# Nanobody variants against a Bacillales Nudix hydrolase domain-containing protein

The target was a Nudix hydrolase domain-containing protein from Bacillales.

Target sequence: MPKPYKIAAKAIIFQGDRVLVLRKSKEERLAKNHHGWDFPGGGLEPDEPIMEALAREVWEETGLQVKVVGPVYIHDEVQEEKHLVVIKFACHQPEGELLLSGEHESAFWFPIDDVPGSVLPEWMKDEVARAWHIICNPPVK

Starting nanobody, numbered sequentially along the chain: QLQLVESGGGLVQAGGSMRLSCAASRNTEKLGLGWHRQAPGKQRELVAKIWRDKAGYADSVKGRFTISRDNTKNTVYLQMNSLKVEDTAVYYCAAFNVLLRILYWGQGTQVTVSS

Predicted structure:
Amino acid sequence: MPKPYKIAAKAIIFQGDRVLVLRKSKEERLAKNHHGWDFPGGGLEPDEPIMEALAREVWEETGLQVKVVGPVYIHDEVQEEKHLVVIKFACHQPEGELLLSGEHESAFWFPIDDVPGSVLPEWMKDEVARAWHIICNPPVK
Amino acid sequence: QLQLVESGGGLVQAGGSMRLSCAASRNTEKLGLGWHRQAPGKQRELVAKIWRDKAGYADSVKGRFTISRDNTKNTVYLQMNSLKVEDTAVYYCAAFNVLLRILYWGQGTQVTVSS
Repeated sequence: MPKPYKIAAKAIIFQGDRVLVLRKSKEERLAKNHHGWDFPGGGLEPDEPIMEALAREVWEETGLQVKVVGPVYIHDEVQEEKHLVVIKFACHQPEGELLLSGEHESAFWFPIDDVPGSVLPEWMKDEVARAWHIICNPPVK
Repeated sequence: QLQLVESGGGLVQAGGSMRLSCAASRNTEKLGLGWHRQAPGKQRELVAKIWRDKAGYADSVKGRFTISRDNTKNTVYLQMNSLKVEDTAVYYCAAFNVLLRILYWGQGTQVTVSS
């Protein structure tokens, strides 16, 4: 039987020359067996438009409101139970008070210039660079 | 048009417990809900938030405060245990409409923790 698709949206959020990255809780890291670095976001609910899902998940996880500049990258994986599709968006102008949900234990505002030499995974460094390019060169309407 | 009314505040001794309630004039199932507080001379701060069953807490209250909701009564609660004098503040209920990006506030209820 074909695996169901699951769609998620993630926000790569900039404030000035800094980017927000999250650290998943110890429980989440052990369950997923990886470094646990993450961007805010999550799965779409049934009948939920992707832009509304992104806004909702960002608020649920961080307490922030952001403006979306544009899509950056699509990552997909065929997992044991599902075909996961994750759409990443470049975002900026965060408002609100940062307060994490229990899925994440900490949040960091990395200076963009420090990202290439940082402890972040290579895929995350690449996505930050792509998102920053979108921020600096926003789509023409 | 959404109205929020807090209740349950008052005077309590340090180490005690108190439960705040916030009644909403409309269904809150699709809203983010939270509790903020403002101590004398300080800025208002978010202490707890909840969306459905996912809650988040400020470090200063983690392990002591629990936010919950009862959608059948359109009510959000803040259970405050192991209260400290530093918890003395006016507590405000807040609701966030994600689609409209609108933040609604209650009028606040005073919590005073005496030593």

All structures and binding effects described here came from computation rather than measurement.

## 1. F96V

Predicted affinity after F96V stood above that of the starting design. In CDR3, Phe96 had rested against target Trp59. Valine kept that contact and added target Gln65, while binder Arg101 gained a contact with target Lys67. A smaller side chain probably fitted better here. This variant became the template, the design on which further mutations were made.

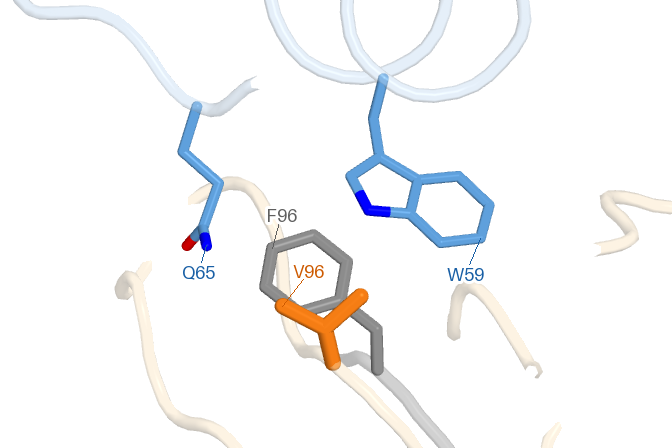
F96V beside target Trp59 and Gln65, with the old side chain gray, the new one orange and target residues blue. Each close-up shows one of several predicted models, with close polar atoms joined by dashes; the text counts only contacts that most of the models share.

## 2. G32S and R101D

G32S and R101D were tried together; binding dropped sharply, per the model. Gly32 in CDR1 had grazed target Trp59, while Arg101 in CDR3 had met target Lys67 and hydrogen-bonded to the Val66 backbone. The variant could not be placed reliably on the target. Either crowding at position 32 or charge reversal at 101 could have been responsible.

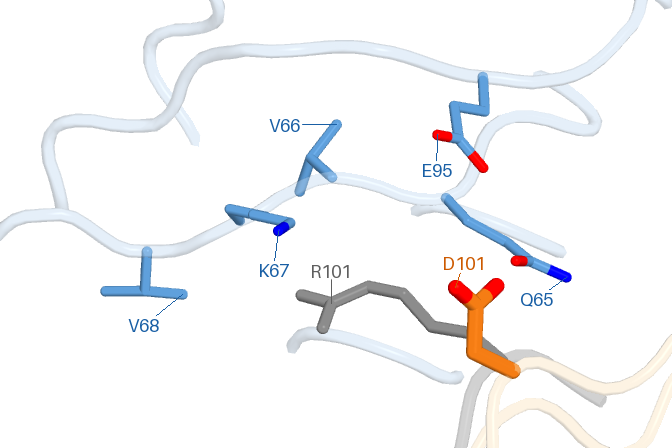
R101D with target Gln65, Val66, Lys67 and Glu95.

## 3. A58S and V96N

As a variant of the template, A58S with V96N was predicted to bind about equally well. Position 58 in CDR2 stayed at the fringe of target Leu99. Asn96 exchanged valine's contacts with target Trp59 and Gln65 for a hydrogen bond to Gln65, possibly an even trade. Neither mutation was kept.

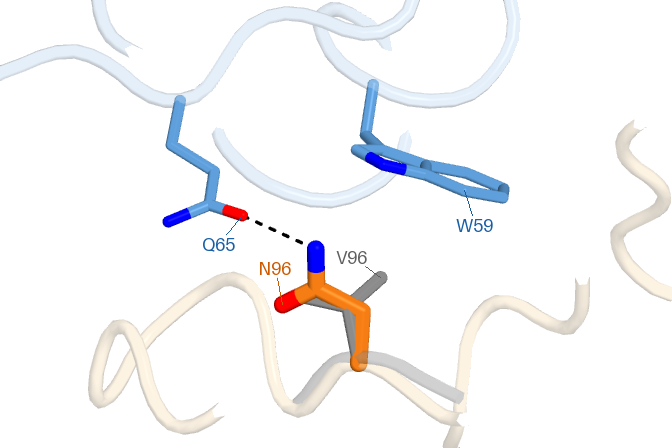
V96N with target Trp59 and Gln65.

## 4. G56L

The predicted consequence of G56L was greatly weakened binding. Gly56 in CDR2 had lain just within reach of the target loop at Leu99, Leu100 and Ser101. With leucine, no dependable binding mode emerged, suggesting that this side chain was too large for the space beside the loop.

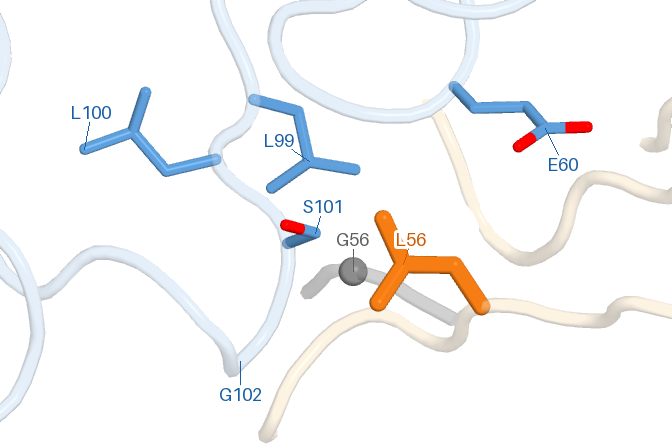
G56L with target Glu60, Leu99, Leu100 and Ser101.

## 5. K49V

With K49V, the modelled affinity for the target fell steeply. Lys49 in CDR2 had lain against target Trp59, Gly63 and Leu99 and hydrogen-bonded to the backbones of Glu60 and Leu99. The variant had no well-defined complex, probably because valine lacks both lysine's reach and its hydrogen-bonding amine.

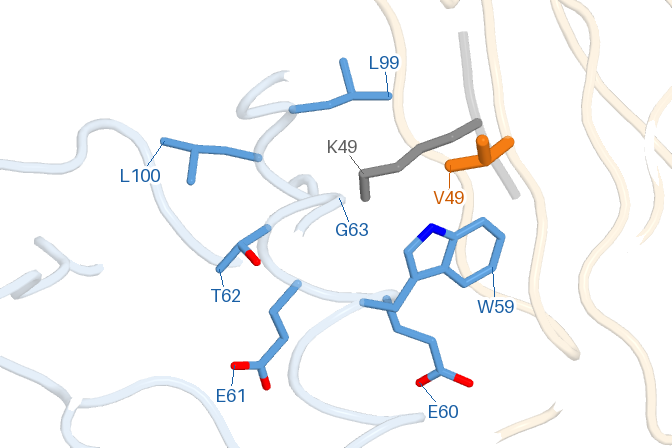
K49V with target Trp59, Glu60, Gly63 and Leu99.

## 6. A55H

Computed affinity after A55H stood about level with that of the template. Binder Ala55 in CDR2 had skimmed target Ser101 and Gly102, and histidine skimmed only Ser101, consistent with a tolerant edge position. Binder Lys54 gained a salt bridge to target Glu57 without evident benefit. The mutation was not kept.

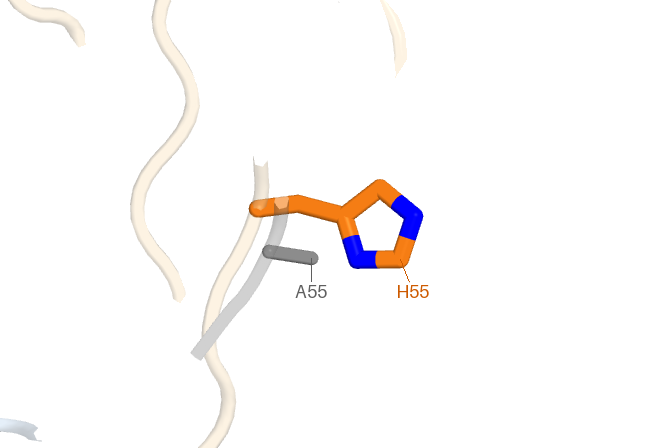
A55H, with no target residue near enough to be drawn.

## 7. W51K

W51K was tried; binding dropped far below the template's, per the model. Trp51 in CDR2 had covered Arg56, Trp59 and Glu60 on the target helix. The lysine variant found no reliable position on the target. A narrow, flexible, charged side chain was presumably a poor substitute for the broad indole ring.

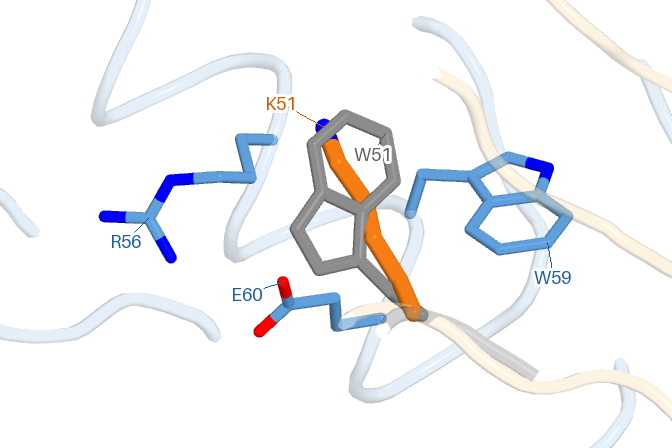
W51K with target Arg56, Trp59 and Glu60.

## 8. G32M and I102A

As a variant of the template, G32M with I102A was a much weaker predicted binder. Binder Gly32 had only brushed target Trp59, and Ile102 in CDR3 had made no consistent target contact. The new complex was too uncertain to interpret. Methionine may have crowded the target helix, or alanine may have removed support for CDR3.

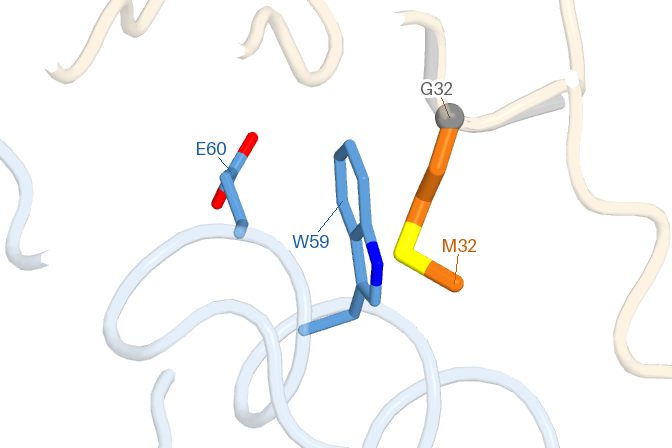
G32M laid onto the earlier design's pose, with target Trp59 and Glu60.

## 9. I50M and G56Y

The computed consequence of I50M with G56Y was severely weakened binding. Both CDR2 residues had made only marginal contacts, Ile50 with target Trp59 and Gly56 with the target loop from Leu99 to Ser101. No trustworthy complex resulted. As with G56L, bulk at position 56 was a plausible cause, although I50M may have contributed.

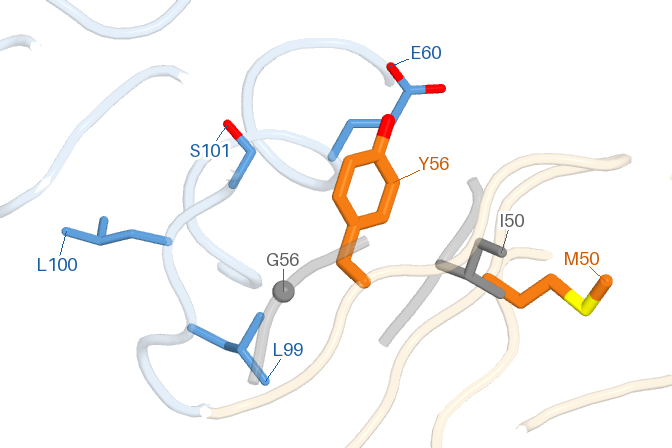
G56Y and I50M with target Glu60, Leu99, Leu100 and Ser101.

## 10. K49S and R52K

With K49S and R52K, predicted affinity fell a long way. In the template, Lys49 had bonded to the target backbone and Arg52, also in CDR2, had formed a salt bridge with target Glu45. The variant's placement was unresolved. Given K49V, shortening Lys49 seemed the likelier cause, but the two mutations were not separated.

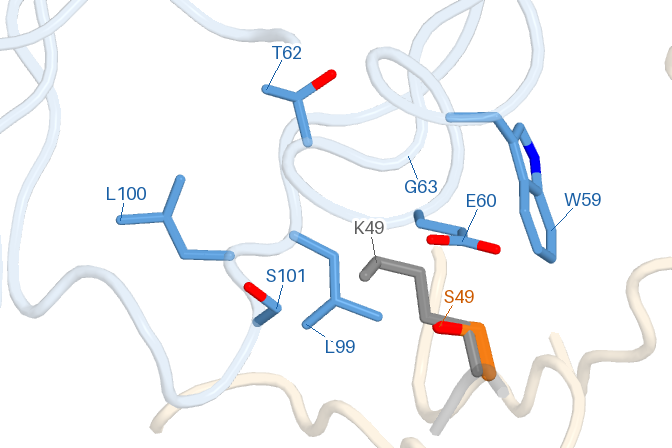
K49S with target Trp59, Glu60, Gly63 and Leu99.

## 11. L33Y and N97Q

Modelled affinity after L33Y and N97Q stood roughly level with the template's. In CDR1, Tyr33 grazed target Trp59 as leucine had. In CDR3, Gln97 just reached target Gln65, whereas asparagine had made no lasting contact. Both positions appeared peripheral, and the template still carried only F96V.

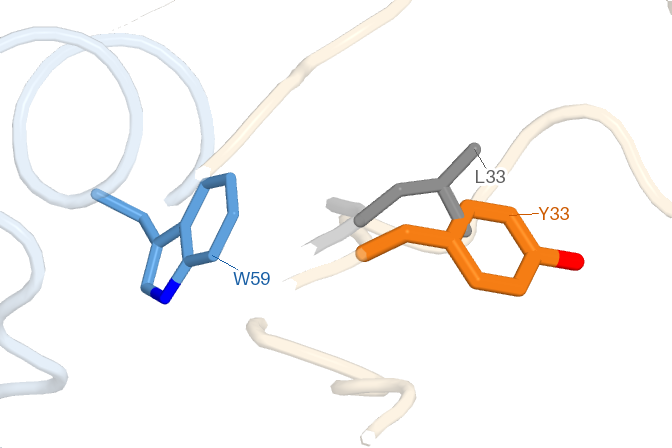
L33Y with target Trp59.

## 12. R101Q

R101Q was tried; binding to the target dropped, per the model. Glutamine preserved the hydrogen bond to the backbone of target Val66, but leaned on Gln65 in place of Lys67. That bond alone was apparently not enough, suggesting that arginine's length or charge also mattered.

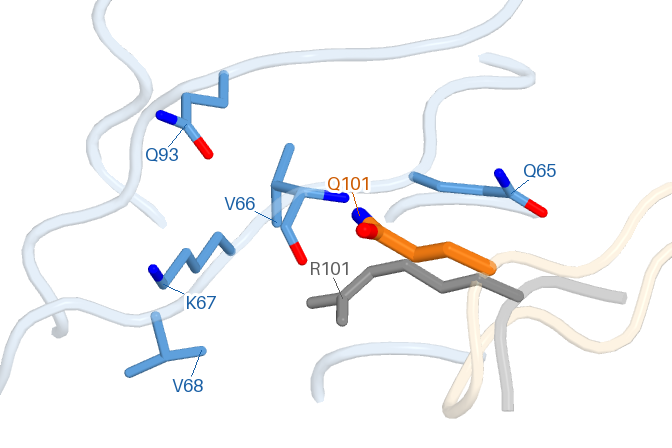
R101Q with target Gln65, Val66, Lys67 and Gln93.

## 13. V98P

As a variant of the template, V98P was a far stronger predicted binder. Proline sat against target Ala55 and Trp59 just as valine had, and binder Arg101 lost its contact with target Lys67, so the contacts did not explain the gain. Proline restricts the backbone and may have held CDR3 in a shape suited to the helix. The template now carried F96V and V98P.

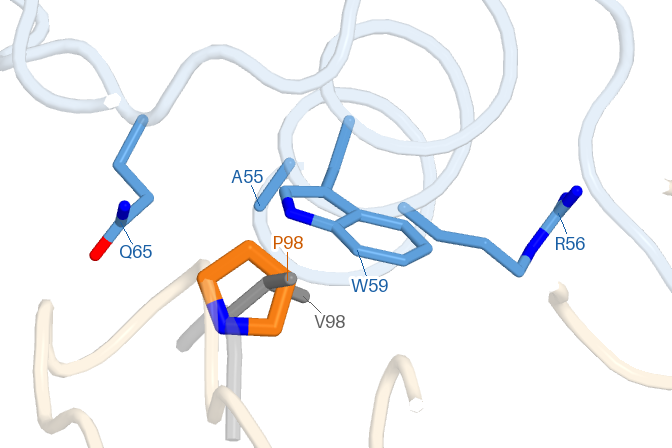
V98P with target Ala55, Arg56, Trp59 and Gln65.

## 14. R52N and P98W

The predicted consequence of R52N with P98W was much weaker binding. Asn52 gave up the salt bridge to target Glu45. Trp98 retained target Ala55 and Trp59 and added Arg56, but binder Leu99 lost its contact with target Ala55. The large ring may have displaced its neighbor, though neither mutation was tested alone.

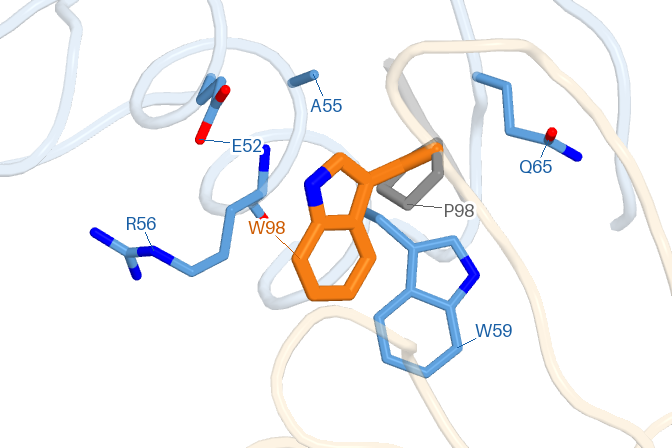
P98W with target Glu52, Ala55, Arg56 and Trp59.

## 15. P98Y

With P98Y, computed affinity fell sharply. Like tryptophan, tyrosine added target Arg56 to the existing contacts, while binder Leu99 came away from target Met51 and Ala55. Here the aromatic substitution alone accounted for the loss, probably by removing proline's constraint and disturbing the neighboring hydrophobic contacts.

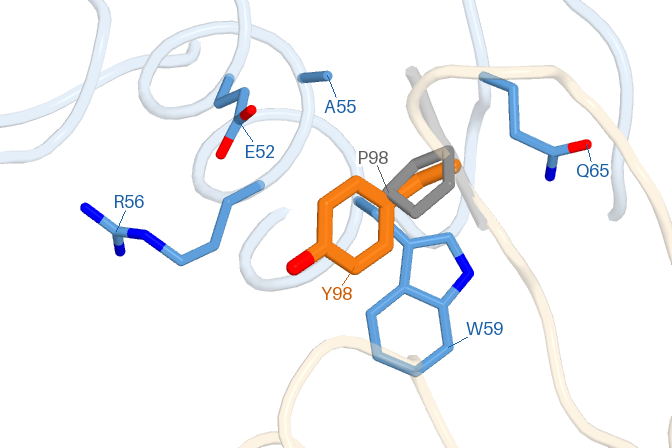
P98Y with target Glu52, Ala55, Arg56 and Trp59.

## 16. R52G and G56T

Predicted affinity after R52G and G56T stood above that of the template. Gly52 lost the salt bridge to target Glu45, while Thr56 settled against target Leu99, which glycine had scarcely reached. Binder Arg101 regained target Lys67 and lost a packing contact with Glu95.

Threonine may have filled a space too small for leucine or tyrosine, or Gly52 may have let CDR2 adjust. The gain could be assigned only to the pair, and both mutations joined the template.

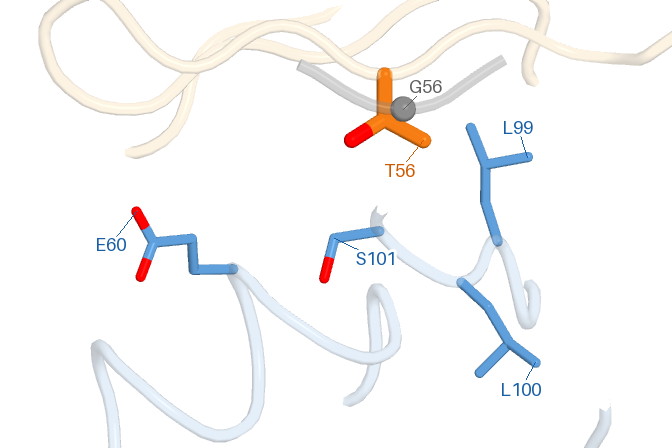
G56T with target Glu60, Leu99, Leu100 and Ser101.

## 17. R101T

R101T was tried; binding dropped, per the model. In this template, Arg101 had lain along target Val66 and Lys67, hydrogen-bonded to the Gln93 backbone and formed a salt bridge with Glu95. Threonine made only glancing contact with target Gln65 and Val66. Being short and uncharged, it probably could not replace those interactions, and arginine was retained.

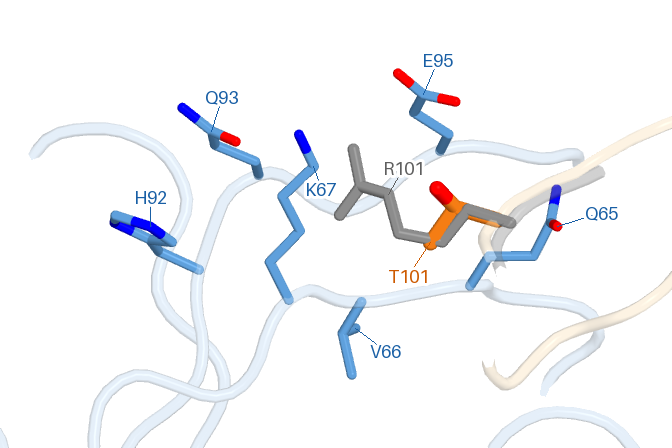
R101T with target Gln65, Val66, Lys67, Gln93 and Glu95.

## Best-ranked design

The best-ranked design was variant 16, carrying R52G, G56T, F96V and V98P. It was predicted to bind far better than the starting nanobody, and its interface was modelled with confidence.

Final sequence: QLQLVESGGGLVQAGGSMRLSCAASRNTEKLGLGWHRQAPGKQRELVAKIWGDKATYADSVKGRFTISRDNTKNTVYLQMNSLKVEDTAVYYCAAVNPLLRILYWGQGTQVTVSS

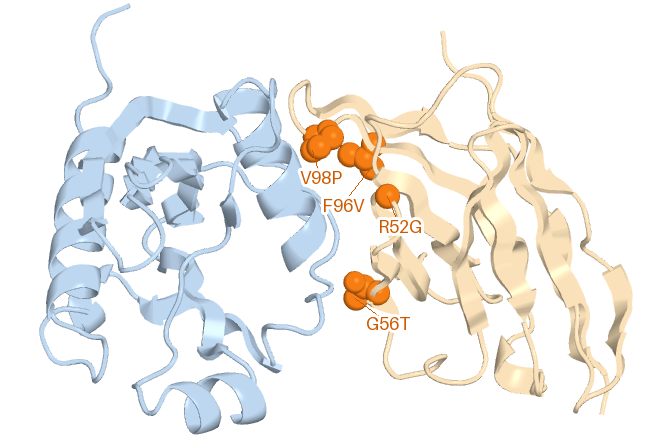
The whole final complex, with the target pale blue, the binder pale orange and side chains that differ from the start as orange spheres.

## What the target wanted from a binder

The predictions favored a binder that surrounded target Trp59, using Lys49 and Trp51 from CDR2 and Val96 and Pro98 from CDR3. Position 49 appeared to need a long side chain able to donate hydrogen bonds to the target backbone, and position 51 a broad aromatic face. Compact residues suited the CDR3 side: proline ranked best at 98, and valine outranked phenylalanine at 96, where asparagine was also tolerated alongside A58S.

Around this center, binder Leu99 covered target Met51 and Ala55, while framework Leu46 met target Glu97 and Leu99; neither leucine was varied. A long, positively charged arginine was preferred at binder position 101, reaching target Gln93 and Glu95. Threonine at binder position 56 was favored together with glycine at 52, and in that pairing the salt bridge to target Glu45 was dispensable.

The predictions argued against shortening binder Lys49 or Arg101, replacing Trp51 with lysine, and placing bulky residues at 56 or aromatic ones at 98. Replacing Gly32 also looked risky, although it was only ever changed alongside another mutation.